# Nanobody recognition of a DUF1858 domain

The nanobody covers a mixed surface of helices and loops on a DUF1858 domain-containing protein from Lactobacillales. The helices offer aliphatic side chains alongside lysines and glutamates, while the loops add several acidic groups.

Target sequence: MNTIYLEDSVYTTITEHPEVKDLLVEIGFKPLNQPQMVHTVGRITNLIKGSKIAKVPLETIVETLEMNGYIVKESRD

Starting nanobody: QLQLVESGGGLVQAGGSMRLSCAASRNTDDDWVGWHRQAPGKQRELVAKIVLSLIRYADSVKGRFTISRDNTKNTVYLQMNSLKVEDTAVYYCAARDFDKKRRYWGQGTQVTVSS

The two are predicted to dock like this:
């Protein structure tokens, strides 16, 4: 399944789609290069909150994922 | 815990404009905040929603309605232009809190568009 949910934790997103980590680092989520950050900070944030923290516009995150073949939805619910 | 208070509704002639406000009891920048509406006898439907820079509209209101926010006032606005009789409804503000996975609703404000 190539769907990414914005409200899922960053940890869940990267666990389900390991290749997304490198995409996020490339556009500005540089701390995700450290596996410890994925397992700690990544569990308590999602891409919406991460957009604010990393100062990457949420629209940029969504466009990057869509250009790489993902369907982007808000939540699994 | 999160309280939402809508204001700005009322009676307006078709073709007119109106702005709704949704004041939140805390900052909601990281939450989905949106406007829904419910006409008599119909299901509540999404009108517009916003989270950070991401904005989405129902097809029926694109080009006529604009959602915006003022974070200094913890308030989200819905600017409604070129109003039609079919826009008549109770308009509800809603917010989805990611951490609690819970949706909060305001009490609603009536918008009535007369021909």
């Amino acid at each position: 399944m190539n769907t990414i949910y914005l409200e899922d934790s960053v940890y869940t997103t990267i666990t389900e789609h390991p290749e997304v980590k490198d995409l996020l680092v490339e556009i500005g989520f540089k701390p995700l290069n450290q596996p410890q950050m994925v397992h700690t900070v990544g569990r308590i944030t999602n891409l919406i909150k991460g957009s604010k923290i990393a100062k990457v516009p949420l629209e940029t995150i969504v466009e990057t994922l869509e250009m790489n073949g993902y369907i982007v939805k808000e939540s699994r619910d | 815990q999160l309280q939402l208070v809508e204001s700005g509704g009322g009676l307006v002639q078709a073709g007119g404009s109106m702005r709704l406000s949704c004041a939140a009891s805390r900052n909601t920048d990281d939450d989905w905040v949106g406007w829904h509406r419910q006409a008599p006898g119909k299901q509540r439907e999404l009108v517009a929603k916003i989270v950070l820079s991401l904005i989405r509209y129902a097809d029926s209101v694109k080009g006529r309605f604009t959602i915006s926010r003022d974070n200094t006032k913890n308030t989200v606005y819905l600017q409604m232009n070129s109003l039609k009789v079919e826009d008549t409804a109770v308009y509800y503000c809603a917010a989805r809190d990611f951490d609690k996975k819970r949706r909060y609703w305001g009490q609603g404000t009536q918008v009535t568009v007369s021909s």

Residues are numbered sequentially along each chain, not by an antibody scheme. The target's helical surface includes Ile48, Lys49, Lys52, Leu58, Glu59 and Val62, and its loops contribute Glu7, Asn46, Pro57, Glu74 and Asp77. Every structure and outcome here comes from computation, and none from measurement.

## 1. Leu52Asp

Leu52Asp, in CDR2, is expected to reduce affinity relative to the starting design. The leucine rests against target Ile48 and Lys52, whereas the aspartate variant cannot be placed reliably. Losing nonpolar contact probably costs more than a carboxylate could recover from the lysine. Leu52 stays.

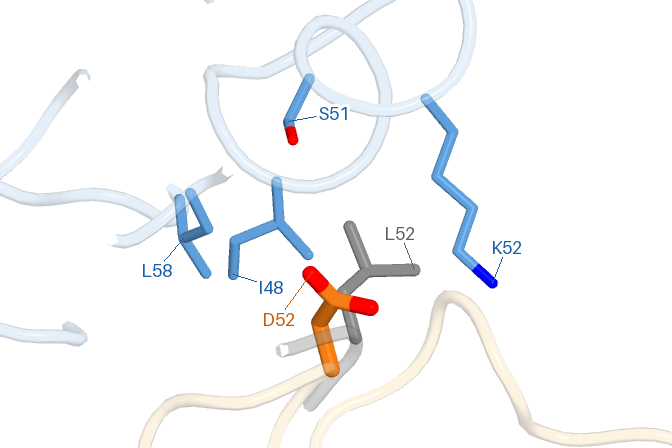
Leu52Asp, with the old side chain gray, the new one orange, and target Ile48, Ser51, Lys52 and Leu58 blue. Here and below, any dashes link polar atoms that lie close in one sampled model; a bond that most other predictions lack is treated as absent in the text.

## 2. Ser53Thr

The prediction is essentially unchanged by Ser53Thr in CDR2. Serine hydrogen-bonds to the backbone of target Leu58, while threonine keeps a hydroxyl but only grazes that residue. The serine's bond may therefore be worth little. The substitution is not adopted.

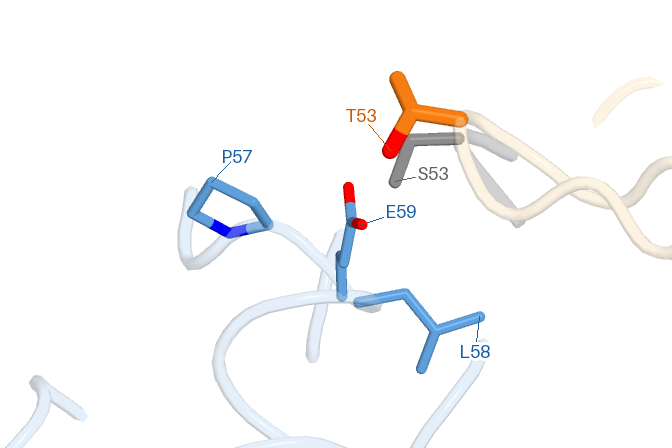
Ser53Thr beside target Pro57, Leu58 and Glu59.

## 3. Leu54Val

Leu54Val, also in CDR2, comes out behind in the prediction. Leucine lies against target Leu58, and the shorter valine may not reach as well, although its modelled position is too uncertain to tell. Leucine is retained.

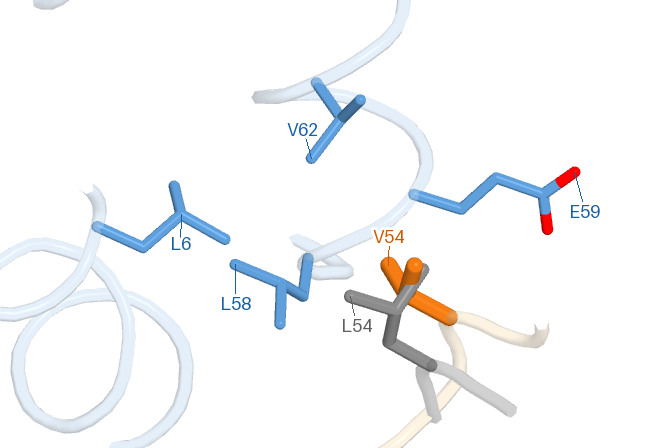
Leu54Val with target Leu6, Leu58, Glu59 and Val62.

## 4. Arg96Asp

Reversing a CDR3 charge with Arg96Asp leaves predicted affinity about level. Arginine forms salt bridges with target Glu7 and Asp77, and the variant has no dependable binding geometry. These contacts do not explain why an acid is tolerated. The starting design is kept.

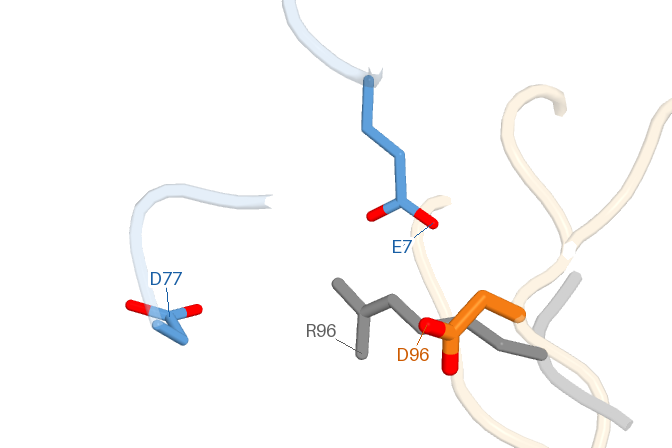
Arg96Asp near target Glu7 and Asp77.

## 5. Phe98Asn

Phe98Asn, in CDR3, is expected to enhance affinity. The phenylalanine's packing against target Glu7 gives way to a hydrogen bond with target Asn46. Elsewhere, binder Lys101 gains a hydrogen bond to the backbone of target Glu7, and binder Asp30 loses its salt bridge to target Lys52. A small amide plausibly suits these polar loop residues better than a ring does. This variant becomes the best design so far.

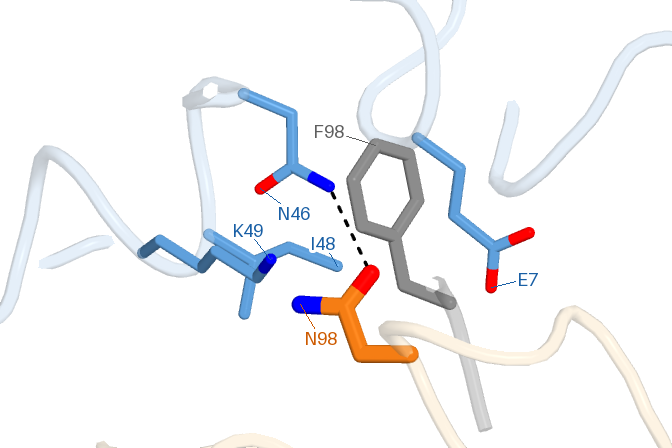
Phe98Asn among target Glu7, Asn46, Ile48 and Lys49.

## 6. Ser53Thr

With Asn98 in place, Ser53Thr makes no appreciable difference to the prediction. Serine now hydrogen-bonds to the backbone of target Leu58 and Glu59, and threonine only brushes them. Again the lost bonds carry no evident cost, and serine stays.

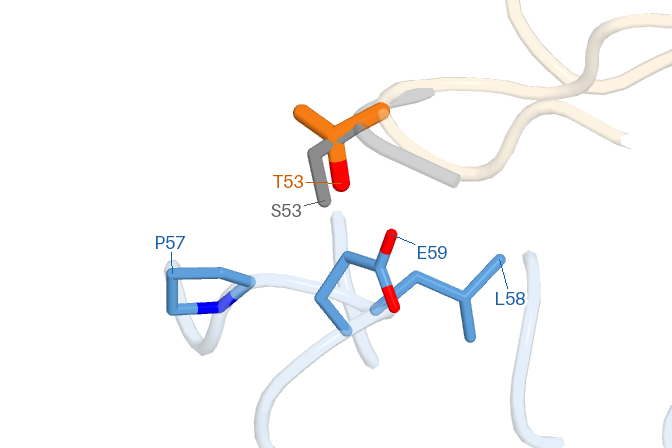
Ser53Thr alongside target Pro57, Leu58 and Glu59.

## 7. Val51Phe

Val51Phe falls far behind the best design so far in the prediction. This CDR2 valine sits against target Leu58, and no trustworthy arrangement emerges with phenylalanine. The ring is probably too bulky for the space, despite being nonpolar too. Val51 is kept.

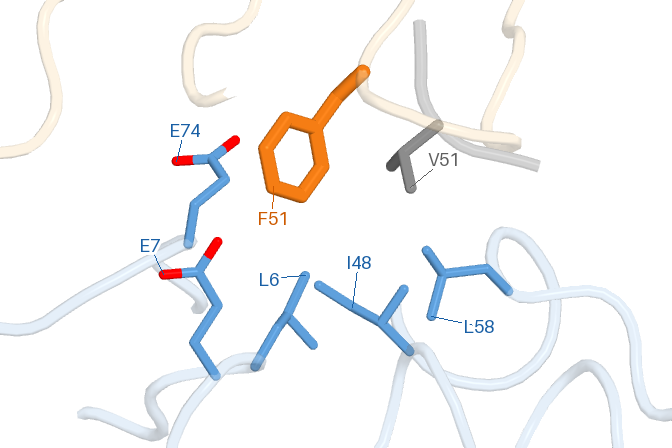
Val51Phe with target Leu6, Glu7, Ile48, Leu58 and Glu74.

## 8. Ser53Asp

Ser53Asp is expected to enhance affinity greatly. Aspartate preserves the hydrogen bonds to the backbone of target Leu58 and Glu59 and adds close contact with target Pro57 and Leu58. Here the target passes from loop into helix, and the first turn of a helix typically exposes backbone NH groups. A carboxylate is a good partner for these, which may explain its advantage over a hydroxyl even beside a glutamate. Asp53 is carried forward.

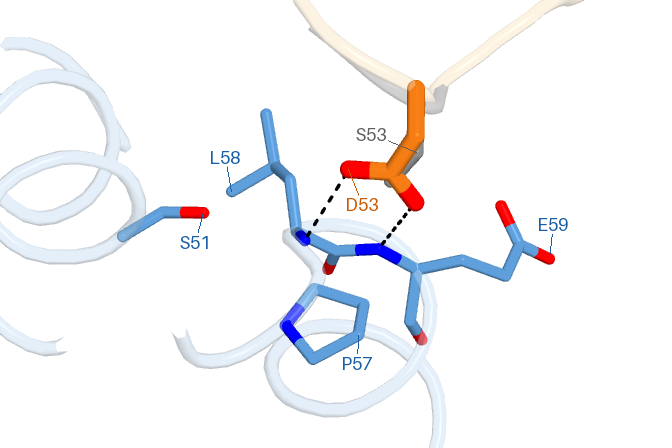
Ser53Asp beside target Ser51, Pro57, Leu58 and Glu59.

## 9. Asp53Met

A large drop in predicted affinity follows Asp53Met. The aspartate's packing and backbone hydrogen bonds along target Pro57, Leu58 and Glu59 disappear, and methionine finds no lasting contact. Its thioether is presumably a poor stand-in for a charged acceptor. Asp53 remains.

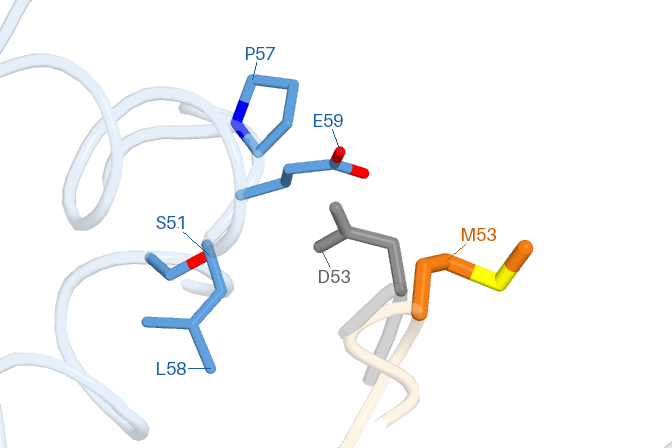
Asp53Met with target Ser51, Pro57, Leu58 and Glu59.

## 10. Trp32Ala

Trp32Ala, in CDR1, comes out ahead in the prediction. Tryptophan leans on target Glu74, which alanine hardly reaches, but other contacts shift. Binder Asp30 regains its salt bridge to target Lys52, binder Lys49 packs against target Glu74, and binder Asn98 meets target Ile48. In exchange, binder Arg96 loses a salt bridge to target Glu74, and binder Lys101 its hydrogen bond to the backbone of target Glu7. Removing the bulky indole may let the surrounding residues settle more favorably. Ala32 joins the best design so far.

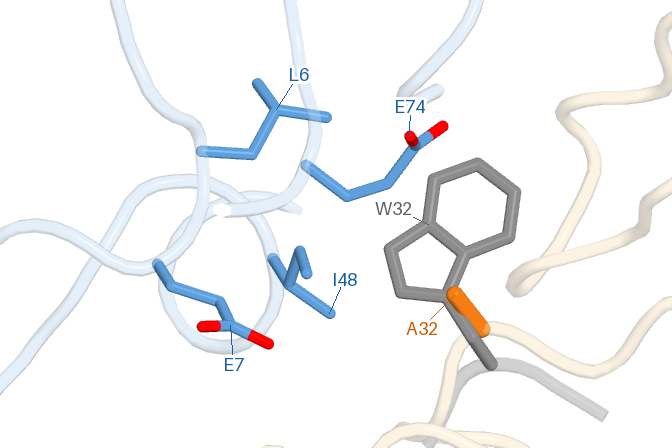
Trp32Ala near target Leu6, Glu7, Ile48 and Glu74.

## 11. Arg96Tyr

Arg96Tyr is expected to reduce affinity sharply. Arginine lies against target Glu7 and pairs with the charges of Glu7 and Asp77, while the tyrosine variant's placement is uncertain. Lost charge alone is an incomplete explanation, since aspartate is tolerated in round 4. The rigid ring or the changed background may matter. Arg96 stays.

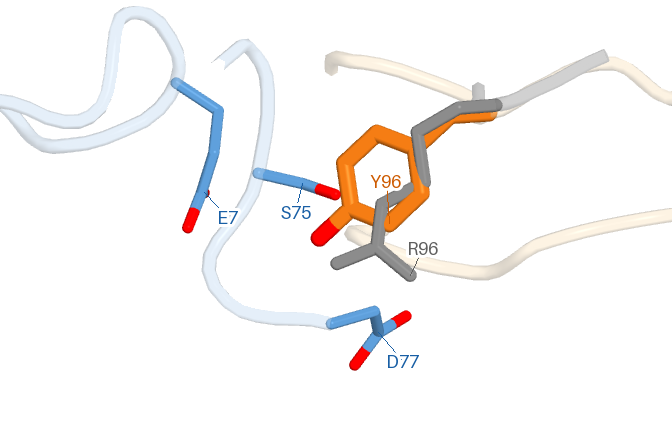
Arg96Tyr with target Glu7, Ser75 and Asp77.

## 12. Leu54Val

On this background, the prediction puts Leu54Val far behind. Leucine now spans target Leu58, Glu59 and Val62, and valine again yields no reliable complex. The leucine's broader contact may be why shortening it costs more than in round 3. The substitution is dropped.

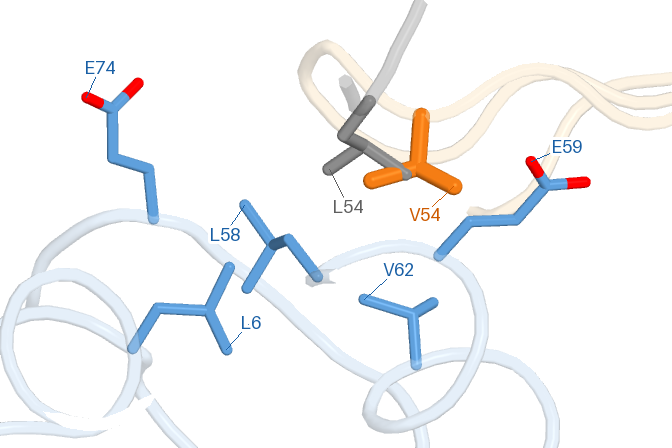
Leu54Val among target Leu6, Leu58, Glu59, Val62 and Glu74.

## 13. Arg56His

Arg56His, in CDR2, is expected to reduce affinity substantially. Arginine makes a salt bridge with target Glu59, whereas the variant's contacts cannot be assigned with confidence. Histidine is shorter and mostly neutral, so it probably cannot sustain that pairing. Arginine is retained.

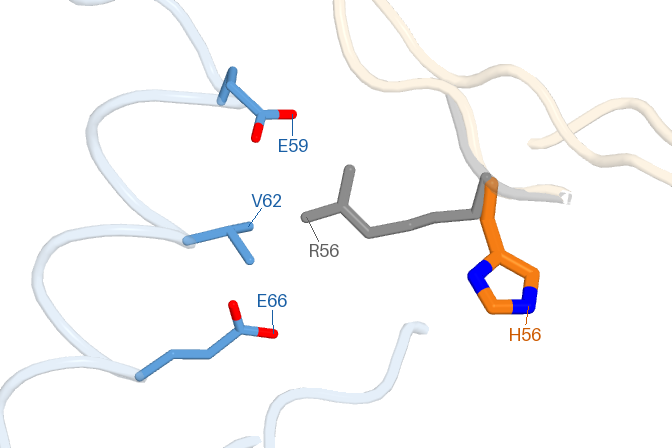
Arg56His, laid onto the earlier design's pose, with target Glu59, Val62 and Glu66.

## 14. Asp53Thr

Asp53Thr comes out far behind in the prediction. Threonine merely skims target Pro57, Leu58 and Glu59, where aspartate packs and hydrogen-bonds. Binder Leu54 also loses contact with target Val62, and binder Arg56 trades target Glu59 for Glu66. The aspartate, which is kept, seems to help position the rest of CDR2.

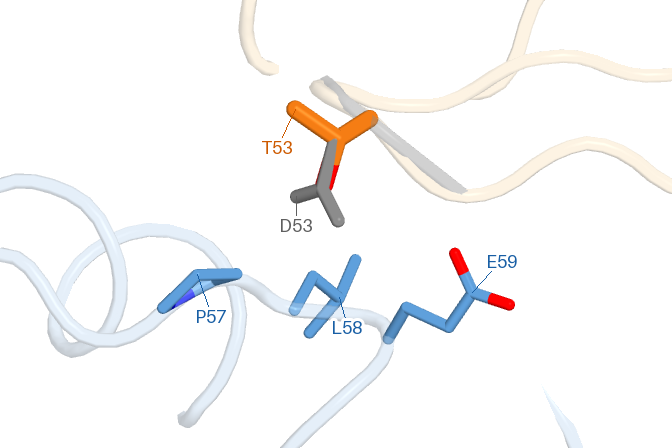
Asp53Thr beside target Pro57, Leu58 and Glu59.

## 15. Asp53Ile

With Asp53Ile, predicted affinity falls steeply. The variant has no well-defined placement, but an isoleucine side chain cannot replace the aspartate's hydrogen bonds to the backbone of target Leu58 and Glu59. That is the likely cost, and Asp53 stays.

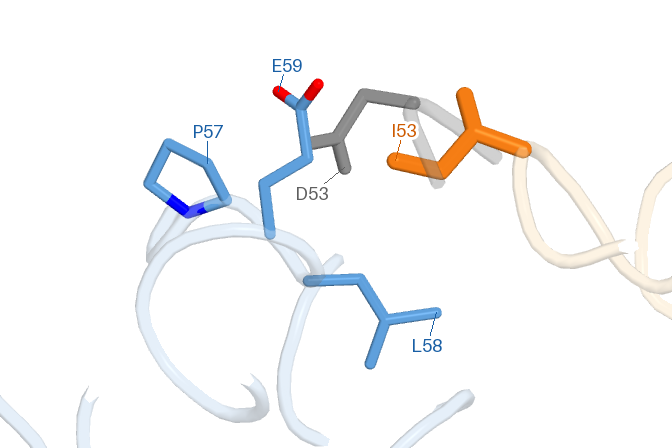
Asp53Ile near target Pro57, Leu58 and Glu59.

## 16. Arg56Tyr

Arg56Tyr trails the best design so far by a wide margin in the prediction. Tyrosine lacks the charge that pairs arginine with target Glu59, and its own contacts are unresolved. Together with the histidine result, this suggests a need for a long, positive side chain. Arg56 remains.

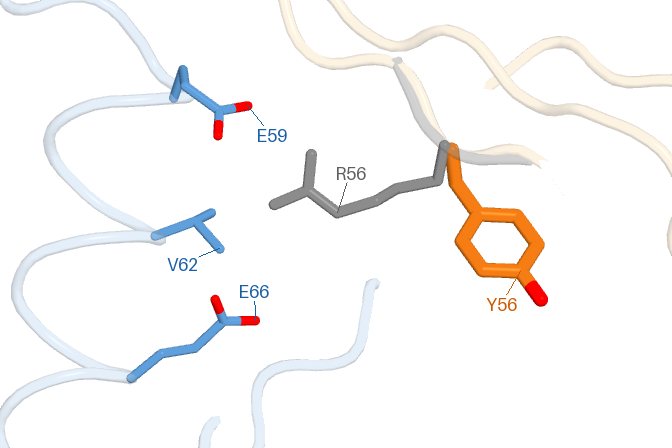
Arg56Tyr, superimposed on the earlier design's pose, with target Glu59, Val62 and Glu66.

## 17. Leu52Asp

Leu52Asp is expected to reduce affinity greatly on this background. Leucine touches target Ile48, Lys52 and Leu58, of which aspartate keeps only Leu58. Binder Asp53 loses its packing against target Pro57 and Leu58 and sits near the like charge of target Glu59. Binder Leu54 parts from that glutamate, while binder Arg56 gains a salt bridge to target Glu66. An acid at this nonpolar contact appears to unsettle the loop, and the substitution is not kept.

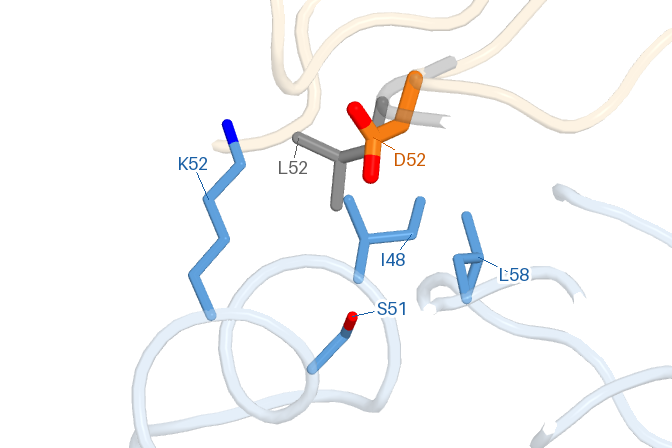
Leu52Asp with target Ile48, Ser51, Lys52 and Leu58.

## The resulting design

The best design overall is Trp32Ala + Ser53Asp + Phe98Asn, which comes out far ahead of the start in the prediction and has a confidently modelled interface.

Final nanobody: QLQLVESGGGLVQAGGSMRLSCAASRNTDDDAVGWHRQAPGKQRELVAKIVLDLIRYADSVKGRFTISRDNTKNTVYLQMNSLKVEDTAVYYCAARDNDKKRRYWGQGTQVTVSS

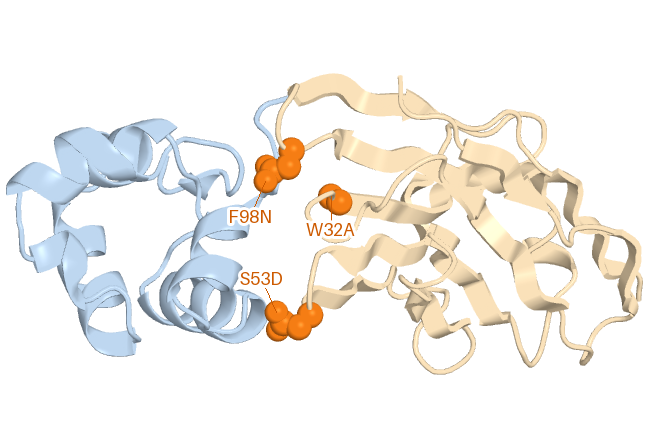
The whole final complex, with the target pale blue, the binder pale orange, and the side chains of Trp32Ala + Ser53Asp + Phe98Asn as orange spheres.

## What this target wants from a binder

The predictions favor a CDR2 fitted closely around target Leu58. At binder position 53 they prefer aspartate, bonded to the backbone of target Leu58 and Glu59, over serine, threonine, methionine or isoleucine. Around it, binder Val51, Leu52 and Leu54 cover target Ile48, Leu58 and Val62 with aliphatic side chains whose size appears to matter.

Charge pairs complete the modelled interface. Binder Arg56 meets target Glu59, and binder Arg96 meets target Glu7 and Asp77, although the evidence that position 96 needs a positive charge is mixed. Binder Asp30, Lys49 and Asp99 pair with target Lys52, Glu74 and Lys49, respectively, but are untested by substitution. The predictions also prefer alanine to tryptophan at binder position 32, and asparagine to phenylalanine at 98.

In the binder, they argue against a bulky ring at 51, an acid at 52, a shorter side chain at 54, histidine or tyrosine at 56, and tyrosine at 96.